Changing an antibody Fv against the UPF0235 protein C4571_02780

A lysine in a loop, with two serines flanking it, stands out in this site on the UPF0235 protein C4571_02780 from Candidatus Parcubacteria bacterium. All structures and binding outcomes here came from computation, and none was measured.

Target: MKIFVKVKPRSKKDGVLKIDTAHFEVRTTSPSREGRANASVIEALARRLGVPKSKIEIIAGSKSRQKVFEILE

Starting Fv: VH: EVKLEESGGGLVQPGRSMKLSCVASGFTFSKNAMNWVRQSPEKGLEWIAQIEPPLLNYETYYSDSVKGRFTISRDDSKSSVYLQMKNLRSEDMGIYYCTWSNSKDENWGQGTSVTVSS VL: DVVMTQTPLSLPVSLGDQASISCRSSQSVQYSPSLQALHWYLQKPGQSPKLLIHRATRRASGVPDRFSGSGSGTDFTLKISRVEAEDLGVYFCSQDFESPDTFGGGTKLELK

In silico complex, binder last:
């Protein structure tokens, strides 16, 4: 299942807002939109969706505020 | 079937300017980010710049070594990406590749050579 | 910047040998245990680099199964089970975990 994530870095608090079944907004305390931010987004999505981090794969937009993740089953 | 063709390289004097071009085909150019990477004997492979597609407002990123001197741009109607290089230095010498990638594939052009000669 | 260190710098082989090339990053390039921002390229003489392995373990389209990648975090290995003449050239690793993208210095696979 593919999900589309808009990332808001440098937030005061981590958080996940579900927009619809395939679209999410993720707030992260990380100052960047890349590596460490991507890792933080994966952790936040794992927690919000109740899936292991190993089931969440970034497939596009690693440098972008708009990212595509695949949720493996 | 993906093709990337760079052009515009050559000999340039230090402090002068040069504009590189890359024409792309075989994928939906307007939906993809484009990059420039250079290769030199002294520094090896170096990522230089990236430009996002229109949906991401053409956002640009630069390596610190070229920030302020180089400008990446694109013309989606021509499936082309450009690198405007100003105030060239000897350390900018090398082969410049345009590249396209997504999470599954990556393609490099053949490269265009830039020689900075005093 | 994330420094990518490859060893060896030169790897002399005979055709049919197994080859092993190491890449070490100065910090973790791991998004999750199953997702590493580590890639391998082969540059044959006179050609541009070509993607060989992406995300540490996944062969790019058209890459034969004698190539395999492994590792996680900071330590990664590319193995070639039986070297063929078409495998000769310079191998690079790269990371795209943290800006700027960075590349290893290369490992030259060459005949003895």
């Amino acid at each position: 299942m593919k999900i589309f994530v808009k990332v808001k870095p440098r937030s005061k608090k981590d958080g996940v807002l579900k927009i619809d079944t395939a679209h999410f907004e993720v707030r992260t305390t990380s100052p960047s939109r890349e590596g460490r931010a991507n890792a933080s987004v994966i952790e936040a999505l794992a927690r919000r969706l109740g899936v292991p981090k190993s089931k969440i794969e970034i497939i596009a937009g690693s440098k972008s505020r708009q990212k595509v993740f695949e949720i493996l089953e | 079937e993906v093709k990337l063709e760079e052009s515009g390289g050559g000999l340039v004097q230090p402090g002068r300017s040069m504009k590189l071009s890359c024409v792309a085909s075989g994928f939906t150019f307007s939906k993809n980010a484009m990059n420039w990477v250079r290769q030199s004997p002294e520094k090896g492979l170096e990522w230089i710049a990236q430009i996002e597609p229109p949906l991401l407002n053409y956002e640009t990123y630069y390596s610190d070594s070229v920030k302020g001197r180089f400008t990446i741009s694109r013309d989606d109607s021509k499936s082309s990406v450009y690198l405007q290089m100003k105030n060239l230095r000897s350390e900018d010498m090398g082969i410049y590749y345009c590249t396209w990638s997504n999470s599954k594939d990556e393609n490099w052009g053949q490269g265009t050579s830039v020689t900075v000669s005093s | 910047d994330v420094v990518m260190t490859q060893t060896p710098l030169s790897l002399p082989v005979s055709l049919g040998d197994q080859a092993s090339i190491s890449c070490r990053s100065s910090q973790s390039v791991q998004y999750s245990p199953s997702l590493q921002a580590l890639h391998w390229y082969l540059q044959k003489p006179g050609q541009s680099p070509k993607l060989l392995i992406h995300r540490a373990t996944r062969r790019a389209s058209g890459v034969p199964d004698r190539f395999s990648g492994s590792g996680s975090g900071t330590d990664f290995t590319l193995k070639i089970s039986r070297v063929e003449a078409e495998d000769l050239g310079v191998y690079f690793c790269s990371q795209d975990f943290e800006s700027p993208d960075t590349f290893g210095g290369g490992t030259k696979l060459e005949l003895k």

H: and L: mark the binder's heavy and light chains, each numbered sequentially, and unprefixed residues belong to the target. Initially, the light chain lay across G35, the adjoining helix and the strand carrying E57, while both chains reached that lysine, K63. Each candidate was built on, and compared with, the working design, meaning the best one so far.

Candidate 1 combined L:R55Y + L:D96T + L:E98W + L:S99R. L:R55 had hydrogen-bonded to the I58 backbone, L:E98 to the G35 backbone and L:S99 to E34, while L:D96 had no steady partner. The set was predicted to weaken binding and was dropped. No reliable pose emerged. Disturbing several hydrogen bonds with bulky side chains may explain it, but no single change could be blamed.

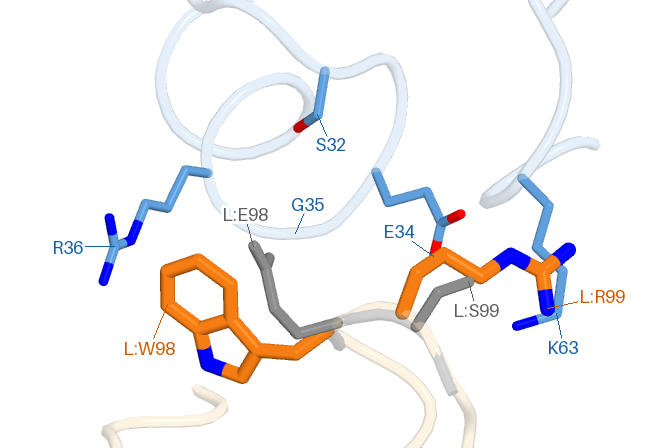
L:S99R and L:E98W overlaid on the earlier pose near E34, G35 and K63, with old side chains gray, new ones orange and target residues blue. Dashes in these pictures mark polar contacts in a single prediction; the discussion ignores those that don't recur across predictions.

Candidate 2 made one change in CDR-H2, H:P53R, replacing a proline without lasting target contact. The predicted outcome for binding was a large improvement, and this became the working design. The arginine packed against A60. That modest contact hardly explained the gain; removing proline's backbone constraint may also have helped the loop settle.

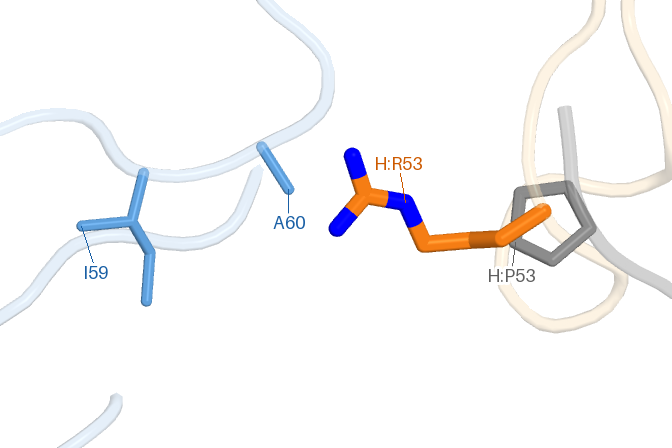
H:P53R beside I59 and A60, with the old binder overlaid on the new pose.

Candidate 3 paired H:K104R + L:E98D. H:K104, in CDR-H3, had no regular partner, and L:E98 bonded to the G35 backbone near the like-charged E34. Engineered into the working design, the pair tightened modelled binding and was kept. H:R104 formed a salt bridge with E70, while the shorter L:D98 retained both the bond and the acidic neighbor. The bridge was a plausible cause, though neither change was tested alone.

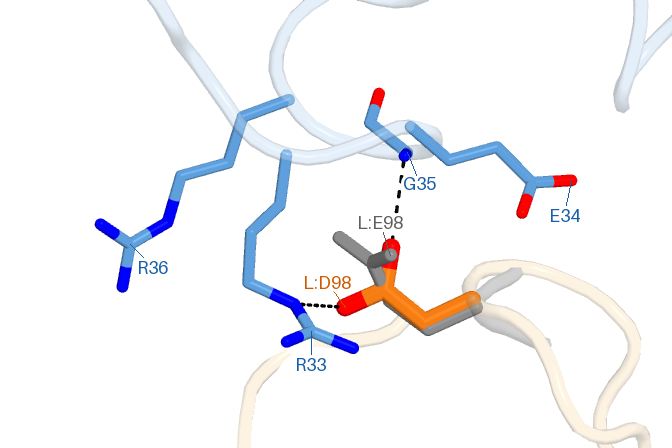
L:E98D with target residues R33 through R36.

Candidate 4 was H:N57S, at a CDR-H2 asparagine that only grazed Q66. It left predicted binding about the same and was not adopted. The serine hydrogen-bonded to Q66, but such a bond may merely replace one with water.

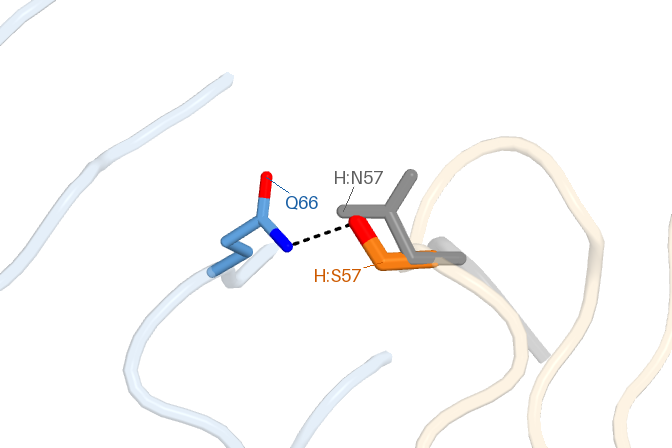
H:N57S next to Q66.

Candidate 5 introduced L:L35W in CDR-L1, where leucine rested against E57. The computed outcome for binding was a steep decline, so leucine stayed. The complex could not be placed with confidence. Tryptophan was probably too large for the space against this strand.

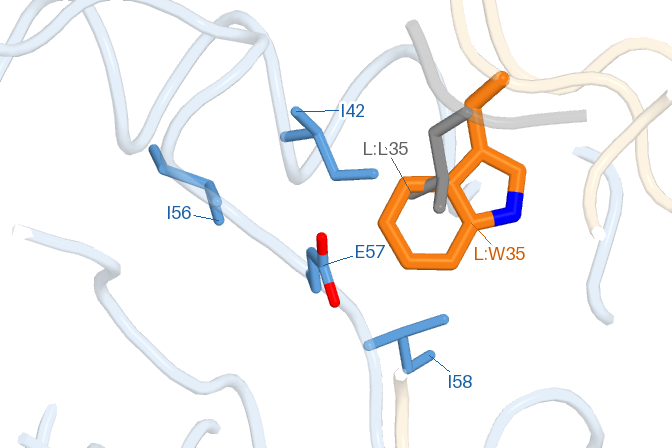
L:L35W among I42, I56, E57 and I58.

Candidate 6 carried H:L56S + H:N57S + H:R104N + L:R58K. H:L56 had packed on A60 and Q66, H:N57 had brushed Q66, and H:R104 and L:R58 had formed salt bridges with E70 and E57, respectively. Together, the changes greatly loosened predicted binding and were discarded. With no dependable pose, I could only suspect lost leucine packing or disrupted bridges, since H:N57S alone had been neutral.

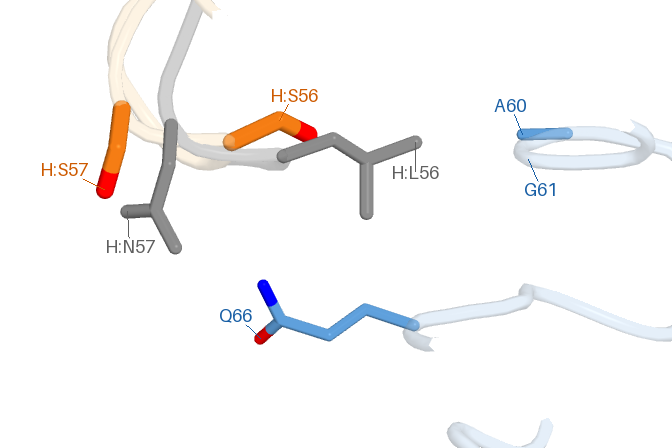
H:L56S and H:N57S overlaid on the earlier pose near A60, G61 and Q66.

Candidate 7 joined H:N57S + L:Q36N, at the light Q66 contact and a CDR-L1 glutamine with no stable partner. The pair weakened predicted binding and was set aside. H:S57 and H:E59 both gained hydrogen bonds to Q66, L:N36 still had no partner, and L:S34 lost its packing on S54. Since H:N57S alone was neutral, L:Q36N may have shifted CDR-L1 unfavorably in this setting.

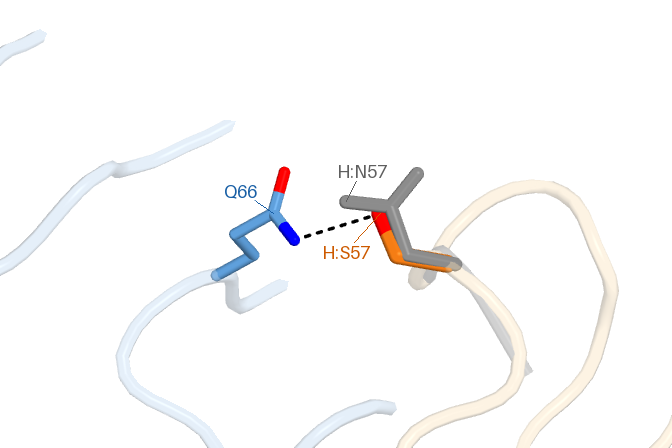
H:N57S and the target's Q66.

Candidate 8 altered two light-chain loops with L:Q30I + L:S32R + L:F97Y + L:D101Q. L:Q30 and L:S32 had skimmed A39 and K53, respectively. L:F97 packed on G35 and R36 and shared a backbone hydrogen bond with G35, and L:D101 formed a salt bridge with K63. The predicted outcome was a large decline in binding, and nothing was kept. The pose was uncertain. Removing the charge opposite K63 was one possible cause among several.

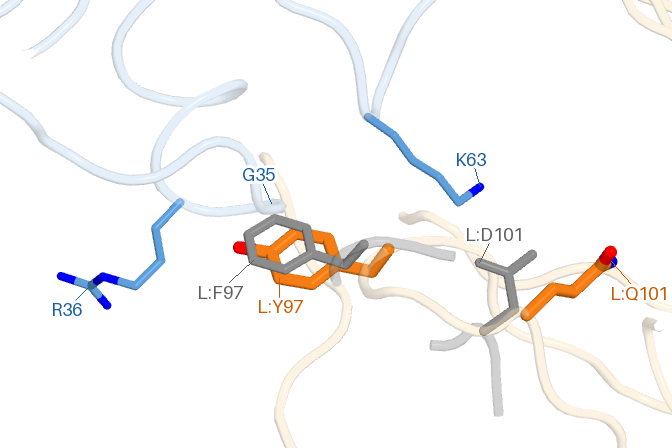
L:F97Y and L:D101Q with G35, R36 and K63.

Candidate 9 used H:N57G + L:D98F, replacing the asparagine near Q66 and the aspartate bonded to the G35 backbone. Built into the working design, they sharply loosened modelled binding and were rejected. No trustworthy pose resulted. Glycine could have made CDR-H2 floppier, and phenylalanine could not supply aspartate's hydrogen bond.

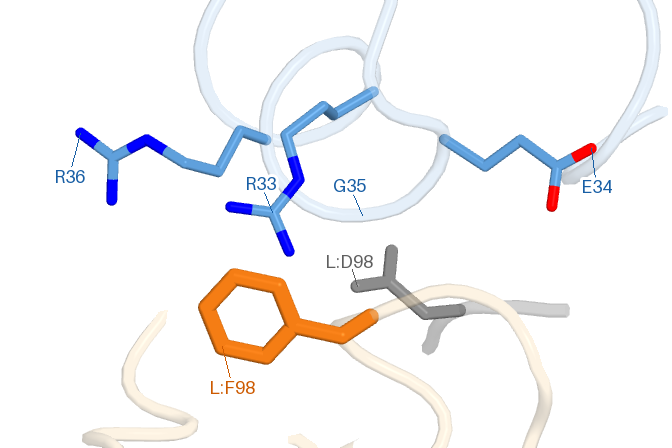
L:D98F beside R33, E34, G35 and R36.

Candidate 10 tested L:D98F alone, again replacing the acid that bonded to G35 and lay near E34. It was predicted to weaken binding greatly, so aspartate remained. The pose was again unreliable, and this change was enough to account for the previous result. Relieving charge repulsion apparently could not offset losing the hydrogen bond or adding a bulky ring.

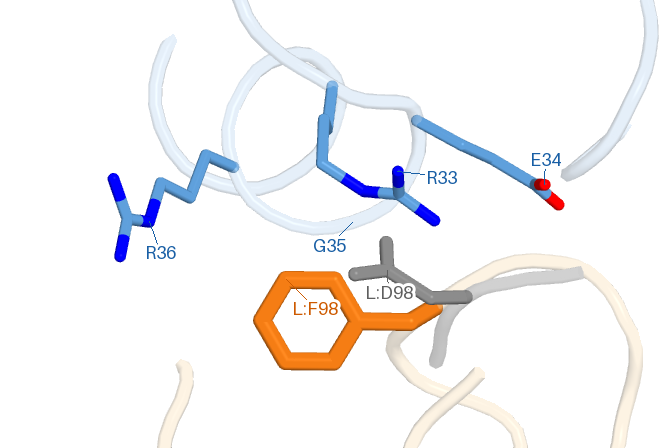
L:D98F overlaid on the earlier pose at R33 through R36.

Candidate 11 revisited CDR-H2 with H:R53Y, where the arginine now only just reached A60. The computed outcome for binding was a decline, and arginine stayed. Tyrosine packed on A60, but H:Q50 lost its packing against K63. Covering A60 was evidently insufficient, and the rigid ring may have displaced nearby residues.

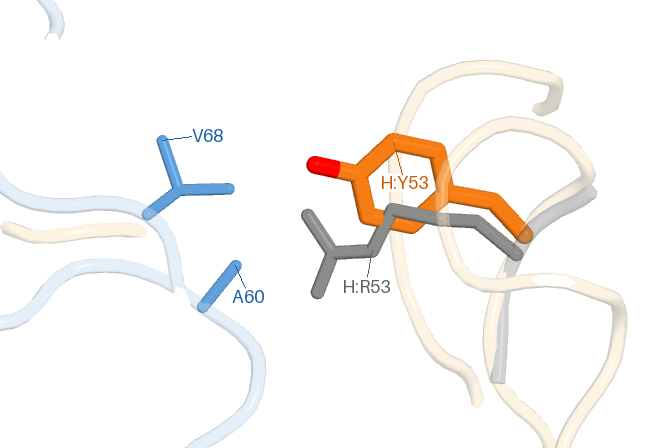
H:R53Y near A60 and V68.

Candidate 12 comprised L:Y31W + L:S32T + L:S99E + L:D101S. L:Y31 had nestled against G35, N38, A39, I42 and I58, and L:S32 had grazed K53. L:S99 hydrogen-bonded to K63 and, through its backbone, to E34, while L:D101 paired with K63. In the working design, these changes loosened predicted binding severely and were dropped. No convincing pose appeared. Crowding by tryptophan, another acid near E34 or the missing salt bridge could each have contributed.

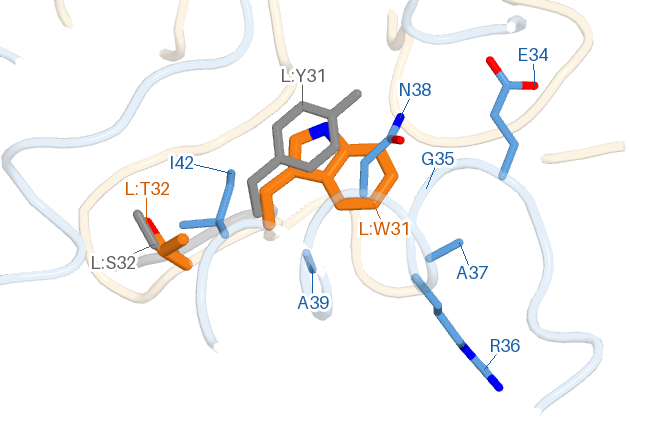
L:Y31W and L:S32T overlaid on the earlier pose near G35, N38, A39 and I42.

Candidate 13 tried H:N32H + H:N57S, at a CDR-H1 position without steady contact and the asparagine brushing Q66. The pair left predicted binding essentially unchanged and was not retained. Histidine found no partner and serine again bonded to Q66, suggesting that the CDR-H1 change mattered little.

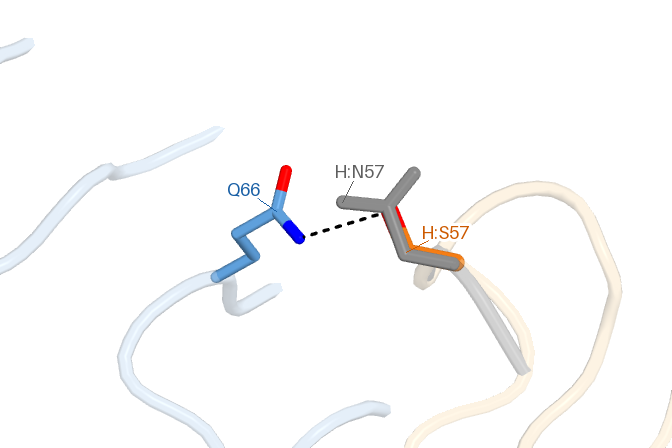
H:N57S shown with Q66.

Candidate 14 brought together H:S103T + L:Y31I. The CDR-H3 serine had packed on I59, and the tyrosine had spanned G35, the helix face and I58. The predicted outcome for binding was a decline, so both originals stayed. Threonine still touched I59, but isoleucine reached only N38, and L:R55 lost a salt bridge with E57. Losing the ring's broad coverage seemed the likelier cause, although it was not isolated.

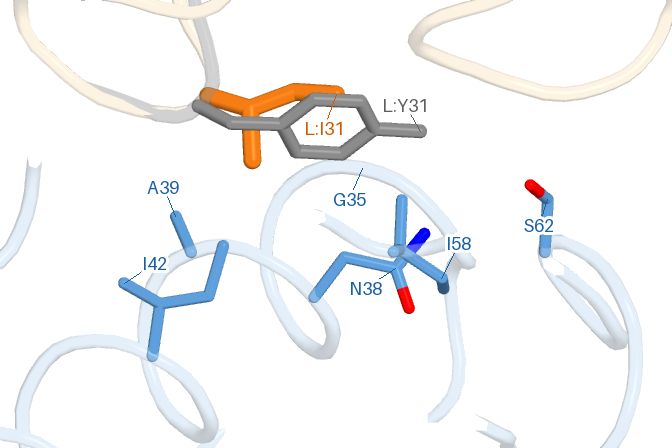
L:Y31I with G35, N38, A39, I42 and I58.

Candidate 15 combined H:N57S + L:S32T + L:Q36N + L:S99T. H:N57 and L:S32 had lightly touched Q66 and K53, respectively, L:Q36 had no steady partner, and L:S99 bonded to E34 and K63. Engineered into the working design, the set tightened predicted binding and was kept. H:S57 bonded to Q66, L:T32 packed on K53, and L:T99 held K63 but released E34. L:N36 remained unpartnered, and L:S34 again lost its S54 packing. Only the threonines distinguished this from candidate 7, so one or both probably helped, perhaps through the extra methyl group.

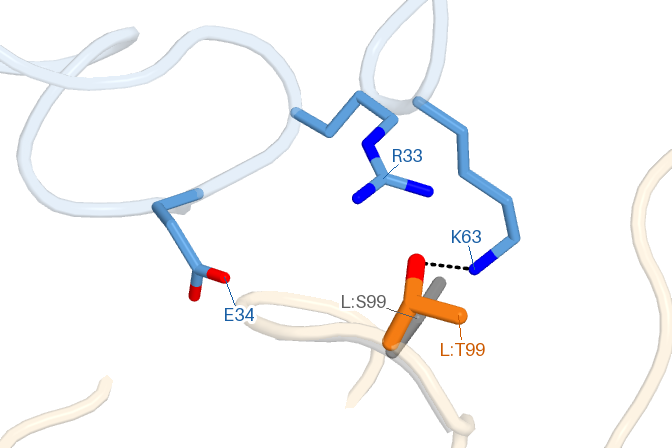
L:S99T near R33, E34 and K63.

Candidate 15 was the best design overall, with a confidently modelled interface and far better predicted binding than the start. It carried H:P53R + H:N57S + H:K104R + L:S32T + L:Q36N + L:E98D + L:S99T.

Final Fv: VH: EVKLEESGGGLVQPGRSMKLSCVASGFTFSKNAMNWVRQSPEKGLEWIAQIERPLLSYETYYSDSVKGRFTISRDDSKSSVYLQMKNLRSEDMGIYYCTWSNSRDENWGQGTSVTVSS VL: DVVMTQTPLSLPVSLGDQASISCRSSQSVQYTPSLNALHWYLQKPGQSPKLLIHRATRRASGVPDRFSGSGSGTDFTLKISRVEAEDLGVYFCSQDFDTPDTFGGGTKLELK

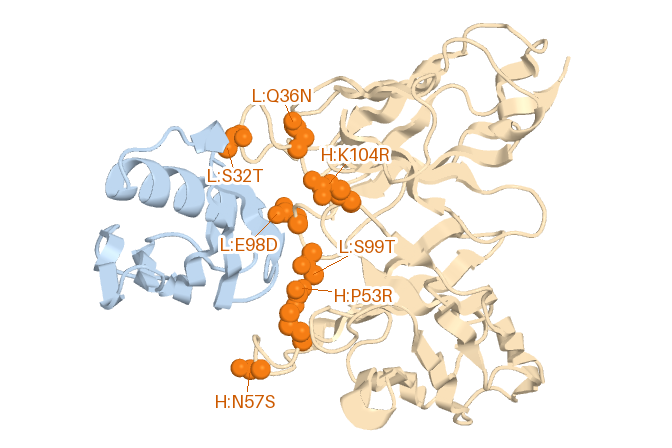
The final complex, with the target pale blue, the binder pale orange and side chains that differ from the start as orange spheres.

For this target, the predictions favored surrounding K63 with an acid at L:D101, a hydroxyl at L:T99 and packing from H:W47, H:Q50 and H:Y61. Around G35 and the helix, they favored the rings of L:Y31 and L:F97, plus a short hydrogen-bond acceptor at L:D98. The best design met E57 with L:R55, L:R58 and the moderately sized L:L35, and covered F4, A60 and Q66 with H:L55 and H:L56. Many of these contacts were changed only in groups or never, so their individual worth remained uncertain.

Arginine at H:53 was preferred to proline or tyrosine, although neither it nor H:R104 held a steady contact in the final model. The clearest things to avoid were tryptophan at L:35 and phenylalanine at L:98, and an extra hydrogen bond to Q66 alone brought no predicted gain.